# Mutations in a helical minibinder against a Bacteroidota nuclear pore complex subunit

The starting design is a 79-residue minibinder with three helices, the second of which lies along the target, a Bacteroidota protein annotated as a nuclear pore complex subunit (possibly one domain of it). All structures and binding outcomes described here come from computation, and none has been measured.

Target sequence: MKELKIESTPRTPFLHFDPNTGRLEMKGRSTPDNALGFFKKLFEWLAEYKLYPNKETALHIQLEYFNTSSSKCLFDIFKTLIELNGEKSKVSVVWYYNGEDDDMKETGDDYKSMINLPFTMVNTAEE

Starting binder sequence: SRHLMRLIEARLEKLKRAIEGGEASENRIEQMFVMLRLLMEMAGENIESEEERRRLERFKRRYEELKERVEEIRRRRRQ

The two are predicted to dock like this:
């Protein structure tokens, strides 16, 4: 299947989901007027990917900011990844945050406590 | 299930402390409310007993009380 690659805009993040490596990347800002409409392509891609996934899948999230409508979509992405995790694919999450951004760190910690996947917090200020 | 109920309770307490502390940003508070609502919706889809249903209804009441508290704070600041 083909990779999903969507360039960022001022209101939507960069997406790069590579089925051959299992690296799924989301980066930037997410404040779309229609979050469900923007993320529809991502969910359609994931539905196909789950049929024949890479043996390892890692979601890399590096969001500088995201609105509450994007939060619903992100939650659904995590639910989808939990369903994918198993014998066909070992799934993990990497949450990047700027160490000066307490809100993004705490939000990541909240998701880490909620989802049943290996979940690593990475402070980008240490890179 | 019992895991979801414990998680919801812990998140309600964390949200209460964040509201009372006054240091969390408005966006952070809104994110916490959204997470709680989504967890409670998931718990509602997996009710296994009358006890769980009553517990979830108590969580929903606490959630609404916290929303009212935040709205009251906002009203007073707009005066």
């Amino acid at each position: 299947m083909k990779e999903l690659k969507i360039e960022s805009t001022p209101r939507t993040p960069f997406l790069h989901f590579d089925p051959n490596t299992g690296r799924l990347e989301m980066k930037g800002r997410s404040t779309p007027d229609n979050a469900l409409g923007f993320f529809k392509k991502l969910f359609e891609w994931l539905a196909e990917y789950k049929l024949y996934p890479n043996k390892e899948t890692a979601l890399h999230i590096q969001l500088e900011y995201f609105n509450t409508s994007s939060s619903k979509c992100l939650f659904d992405i995590f639910k989808t990844l939990i369903e994918l995790n198993g014998e066909k694919s070992k799934v993990s999450v990497v949450w990047y945050y700027n160490g000066e951004d307490d809100d993004m760190k705490e939000t990541g910690d909240d998701y880490k406590s909620m989802i049943n996947l290996p979940f690593t917090m990475v402070n980008t200020a240490e890179e | 299930s019992r895991h979801l109920m414990r998680l919801i309770e812990a998140r309600l307490e964390k949200l209460k402390r964040a509201i009372e502390g006054g240091e969390a940003s408005e966006n952070r508070i809104e994110q916490m409310f959204v997470m709680l609502r989504l967890l409670m919706e998931m718990a509602g889809e997996n009710i296994e007993s009358e006890e769980e249903r009553r517990r979830l209804e108590r969580f929903k009441r606490r959630y609404e009380e916290l929303k009212e508290r935040v709205e009251e704070i906002r009203r007073r600041r707009r005066q």

Early in the binder's second helix, Asn27 and Gln31 form hydrogen bonds to target Tyr65, Phe66 and Ser71, while Arg28 meets an acidic patch made by target Asp103, Glu106 and Asp110. Further along, binder Val34, Met35, Leu38, Leu39 and Met42 cover a more hydrophobic surface that includes target Phe75, Tyr111 and Met114. From the first helix, binder Arg11 and Lys14 form salt bridges with target Asp110. Below, residues belong to the binder unless identified as the target's.

## Val70Phe

Val70Phe leaves predicted binding about the same, and the starting design remains the running best. The position lies in the third helix, where neither valine nor the larger phenylalanine keeps in contact with the target. A new hydrogen bond from Asn27 to the backbone of target Phe66 brings no evident benefit.

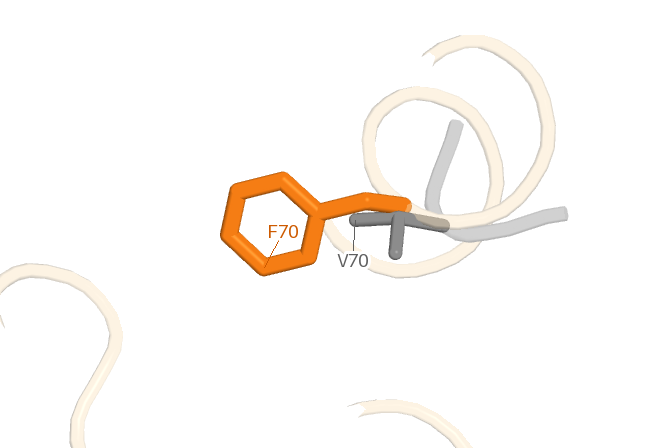
Val70Phe, with the old side chain gray and the new one orange; target residues, blue in close-ups, are too distant to appear here. The close-ups each come from a single predicted structure, whose polar contacts are dashed; only those that persist from model to model count as bonds in the text.

## Leu38Lys and Leu39Met

With Leu38Lys and Leu39Met, the mutant is about as likely to bind, by the model, and is not kept. Lys38 stays against target Phe75 but exchanges leucine's contact with target Lys72 for a salt bridge to target Asp76, changes that may offset each other. Its neighbour in the second helix, Met39, rests on target Met114 as leucine does.

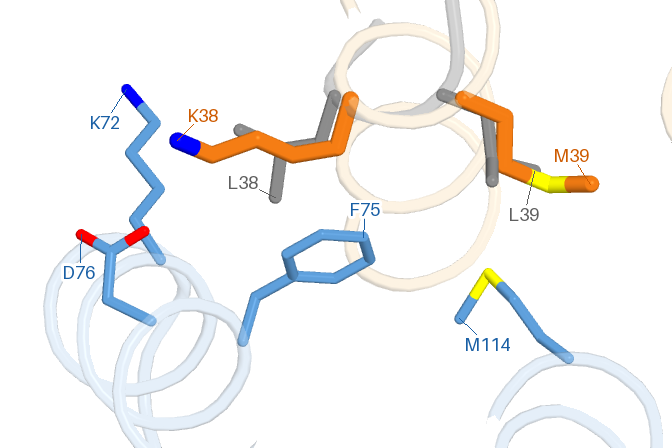
Leu38Lys and Leu39Met with target Lys72, Phe75, Asp76 and Met114.

## Glu30Ala and Met42Glu

Glu30Ala and Met42Glu together make predicted binding stronger, and this mutant becomes the running best. Position 30 only grazes target Thr68 with either residue, and Glu42 gives up most of methionine's contact with target Phe75. Elsewhere, Asn27 and Gln31 gain hydrogen bonds to the backbone of target Phe66 and Asn67, respectively. The second helix may sit better against this target loop, but neither mutation can be credited separately.

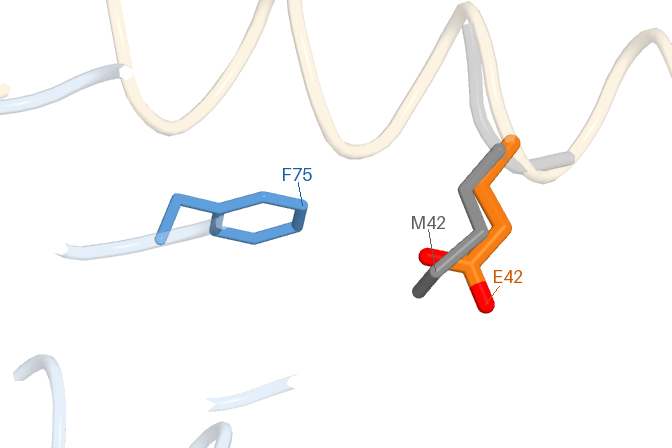
Met42Glu beside target Phe75.

## Leu7Val and Leu38Phe

Predicted binding is essentially unchanged by Leu7Val with Leu38Phe, so the running best stands. In the first helix, the shorter Val7 loses contact with target Met114, while in the second, Phe38 preserves the packing against target Lys72 and Phe75. Val34 and Met35 now also reach target Phe75, but Gln31 loses its bond to target Asn67. Gains and losses plausibly balance.

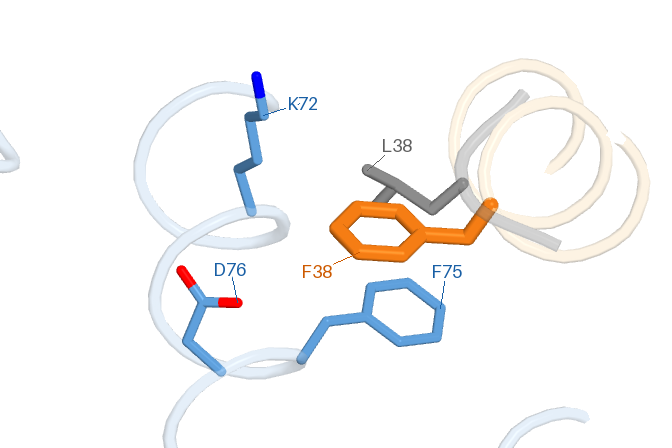
Leu38Phe with target Lys72, Phe75 and Asp76.

## Ala30Glu and Met35Ala

The Ala30Glu and Met35Ala mutant is less likely to bind, by the model, and is dropped. Met35 spans target Asp110, Tyr111 and Met114, whereas alanine reaches only the last. The restored Glu30 still has little contact with target Thr68, and the recently gained backbone bonds of Asn27 and Gln31 disappear. Either reduced packing or the returning glutamate could be responsible.

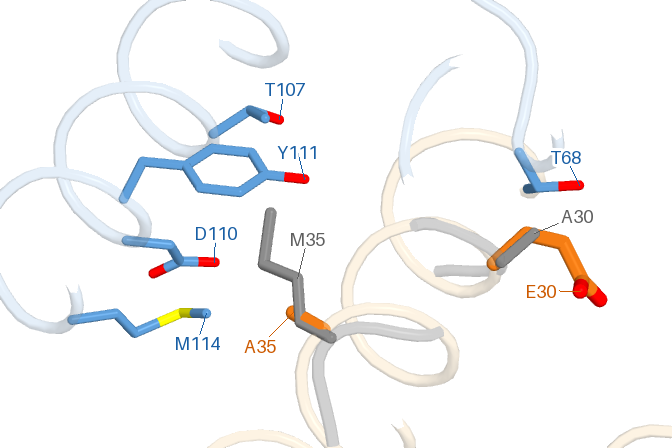
Met35Ala and Ala30Glu with target Thr68, Asp110, Tyr111 and Met114.

## Arg28Tyr

Arg28Tyr weakens predicted binding and is not retained. Arginine forms salt bridges with target Glu106 and Asp110 and a hydrogen bond to target Thr107. Tyrosine lies against the same acids and hydrogen-bonds to target Asp110, but cannot pair with their charges. Asn27 and Gln31 also lose bonds to the target backbone. The result suggests that the acidic patch prefers a positive side chain here.

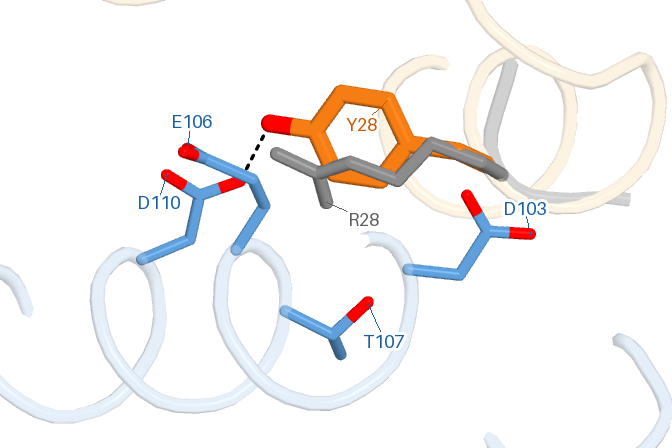
Arg28Tyr among target Asp103, Glu106, Thr107 and Asp110.

## Ala24Lys

Ala24Lys makes the design more likely to bind, by the model, and joins Glu30Ala and Met42Glu in the running best. From the loop before the second helix, alanine scarcely reaches target Asp103, whereas lysine forms a salt bridge with it, as Arg28 now does too. Arg11 and Lys14 settle against target Glu106. The better charge pairing appears to outweigh the lost contacts of Leu7, Lys14 and Ser25 with target Met114, Asp110 and Asp103, respectively.

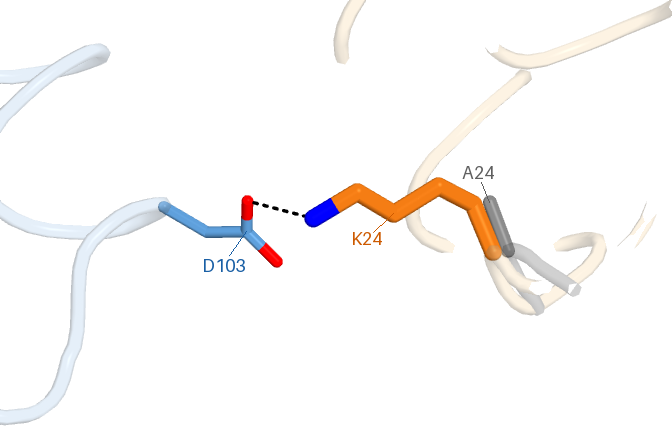
Ala24Lys and target Asp103, with the old binder laid onto the new pose.

## Leu38Phe and Arg78Ser

Combining Leu38Phe with Arg78Ser gives weaker predicted binding, and neither is kept. In the running best, Leu38 fits against target Lys72, Phe75 and Met114; phenylalanine retains only target Phe75. The binder shifts, and Arg11 and Lys14 leave target Glu106. Position 78, in the third helix, has no lasting target contact in either form, making Leu38Phe the likelier cause.

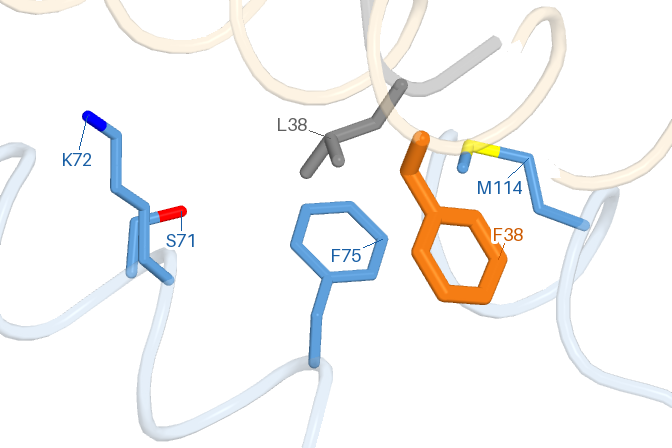
Leu38Phe with target Ser71, Lys72, Phe75 and Met114.

## Gln31Arg and Glu42Pro

Gln31Arg with Glu42Pro is far less likely to bind, by the model, and is discarded. Arg31 pairs with target Asp103 in place of glutamine's hydrogen bonds to target Ser71 and the backbone of target Phe66, and Lys24 loses its own bridge to that aspartate. Glu42, which in the running best bridges to target Lys79 and leans on target Met114, gives way to a proline with little contact. Proline also tends to disrupt helices, so both mutations may contribute.

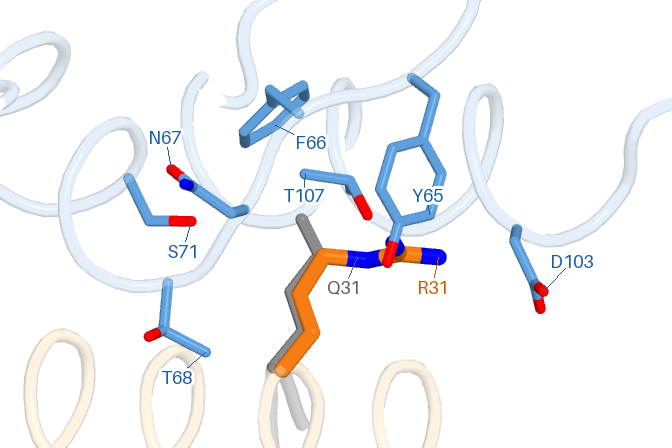
Gln31Arg with nearby target residues, including Phe66, Ser71 and Asp103.

## Arg11Leu and Gln31His

Predicted binding is weaker with Arg11Leu and Gln31His, leaving the running best in place. Leu11 loses arginine's salt bridge to target Asp110 and its packing against target Glu106. His31 preserves glutamine's hydrogen bonds and adds packing along target Phe66, Asn67 and Thr68. This points toward the lost charge at position 11, although the pair does not isolate it.

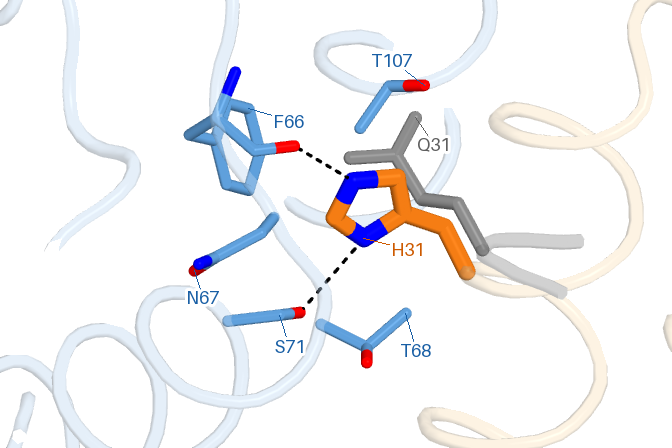
Gln31His with target Phe66, Asn67, Thr68, Ser71 and Thr107.

## Leu38Phe

On its own, Leu38Phe makes predicted binding weaker and is not adopted. The ring again keeps target Phe75 while losing target Lys72 and Met114, and Arg11 and Lys14 again leave target Glu106. Arg78Ser is therefore not needed to explain the earlier decline. Because phenylalanine is tolerated alongside Leu7Val before Ala24Lys is present, its cost seems to depend on the surrounding design.

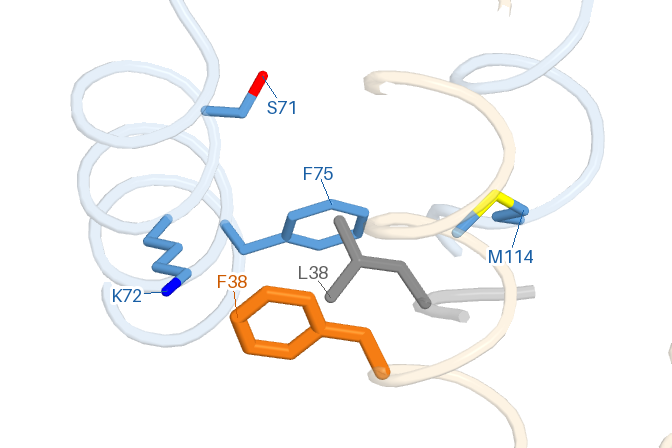
Leu38Phe alone, beside target Ser71, Lys72, Phe75 and Met114.

## Asn27His

The Asn27His mutant is about as likely to bind as the running best, by the model, and does not replace it. Histidine keeps the hydrogen bond to target Tyr65 and also packs against it. That gain may be cancelled by the lost bonds of Lys24, Arg28 and Gln31 to target Asp103, Thr107 and Phe66, respectively.

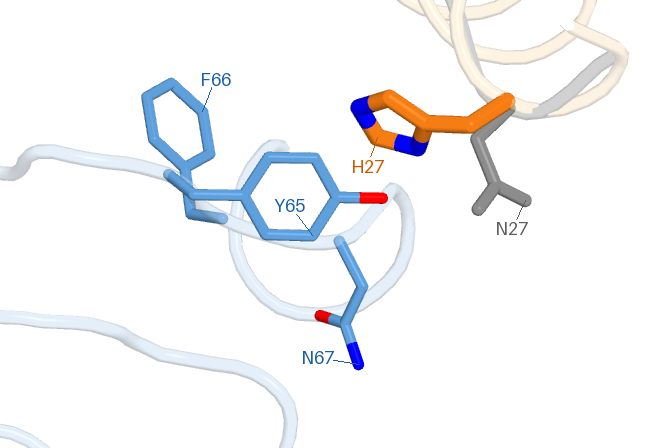
Asn27His next to target Tyr65, Phe66 and Asn67.

## Ala30Glu and Met35Ala with Lys24 present

Applied to the design carrying Lys24, Ala30Glu and Met35Ala make predicted binding far weaker and are rejected. Here Met35 lies against target Thr107 and Tyr111, while alanine meets only target Met114. Glu30 merely brushes target Thr68, and Arg11 and Lys14 withdraw from target Glu106. A decline in both backgrounds is consistent with a need for bulk at position 35, though an effect of Glu30 cannot be excluded.

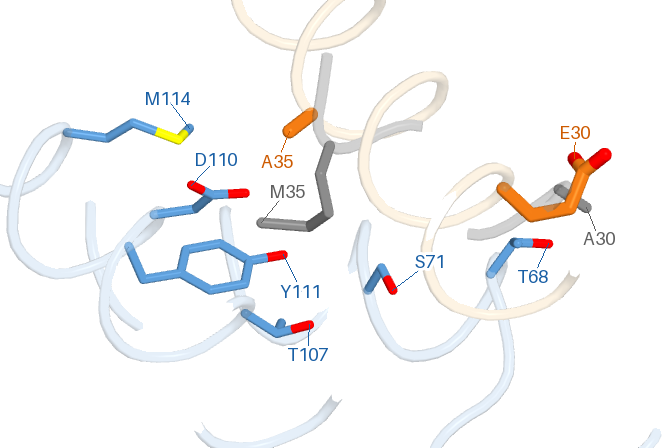
Met35Ala and Ala30Glu with target Thr68, Thr107, Tyr111 and Met114.

## Arg11Gln and Glu42Ala

Arg11Gln and Glu42Ala yield a mutant that is less likely to bind, by the model, and is set aside. Gln11 hardly reaches target Asp110, arginine's salt-bridge partner, and Ala42 loses both target Lys79 and Met114. Each mutation removes a charge pair, so either could account for the decline.

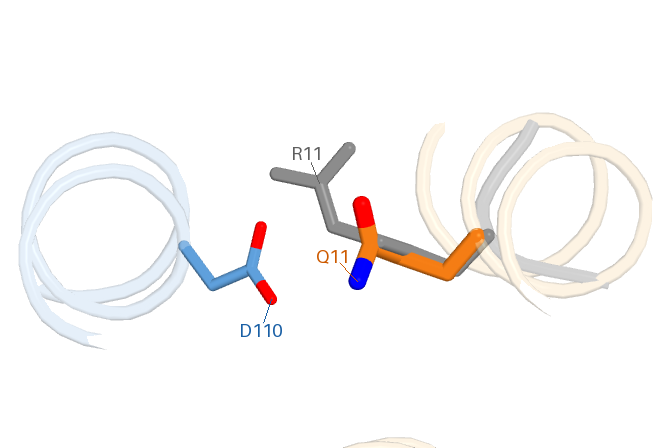
Arg11Gln and target Asp110, with the old binder laid onto the new pose.

## Leu7Val

Leu7Val alone makes no appreciable difference to predicted binding, and the running best keeps leucine. Both side chains only skim target Asp110 and Ser113, so shortening this peripheral residue probably removes little of value.

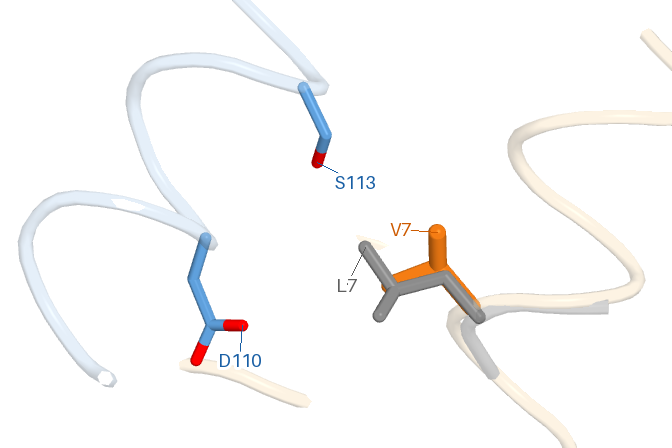
Leu7Val near target Asp110 and Ser113.

## Leu7Lys and Arg11Trp

With Leu7Lys and Arg11Trp, predicted binding is far weaker, and neither is carried forward. Lys7 makes only glancing contact with target Ser113. Trp11 lies against target Asp110 but loses the salt bridge, along with the contact to target Glu106. A bulky neutral ring may suit these acids poorly, although Lys7 could share responsibility, and the contacts do not fully explain the size of the drop.

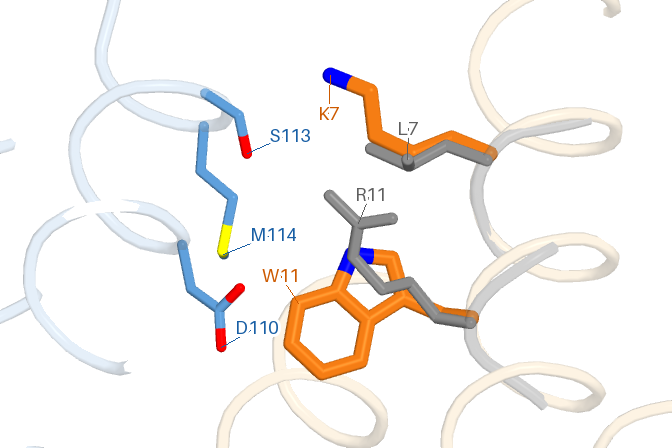
Arg11Trp and Leu7Lys with target Asp110, Ser113 and Met114, the old binder laid onto the new pose.

## Arg28Thr and Met32His

Arg28Thr with Met32His is much less likely to bind, by the model, and the running best is unchanged. Thr28 hydrogen-bonds to target Asp103 but lacks arginine's salt bridges to target Asp103 and Glu106 and its bond to target Thr107. Position 32 has only marginal contact with target Glu106 either way. As with Arg28Tyr, lost charge is a likely cause, though His32 may add to it.

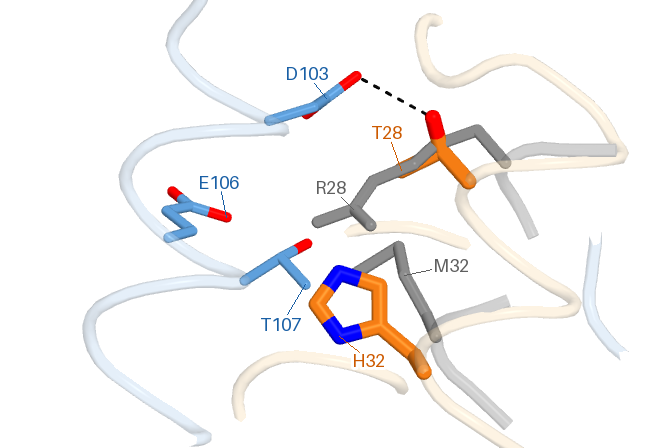
Arg28Thr and Met32His with target Asp103, Glu106 and Thr107.

## The final design and what the predictions favor

The best design overall carries Ala24Lys, Glu30Ala and Met42Glu. Its predicted binding is far stronger than that of the starting design, and its interface is modelled with confidence.

Final binder sequence: SRHLMRLIEARLEKLKRAIEGGEKSENRIAQMFVMLRLLMEEAGENIESEEERRRLERFKRRYEELKERVEEIRRRRRQ

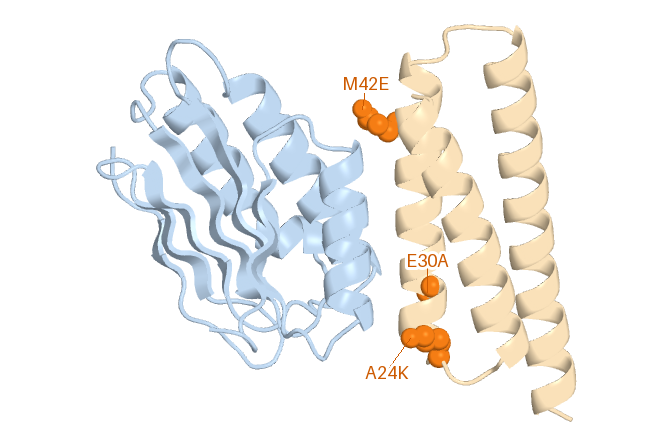
The final complex, with the target pale blue, the binder pale orange and side chains that differ from the start as orange spheres.

The predictions favor long, positive side chains facing target Asp103, Glu106 and Asp110. Single mutations support Lys24 and Arg28, while the evidence for Arg11 comes from paired ones; Lys14 meets the same patch. Beside target Tyr65, Phe66 and Ser71, the favored designs place neutral hydrogen-bonding residues, asparagine or histidine at position 27 and glutamine at 31.

Along the rest of the second helix, the predictions favor hydrophobic packing, with Met35 against target Tyr111, Leu38 against target Phe75 and Leu39 against target Met114. Ala30 and Glu42 are favored as a pair, the glutamate bridging to target Lys79. Changes to avoid are neutral replacements for Arg28 and, in the final background, phenylalanine at 38. On the less direct evidence of paired mutations, the predictions also disfavor neutral residues at 11, arginine at 31, alanine at 35 and proline at 42.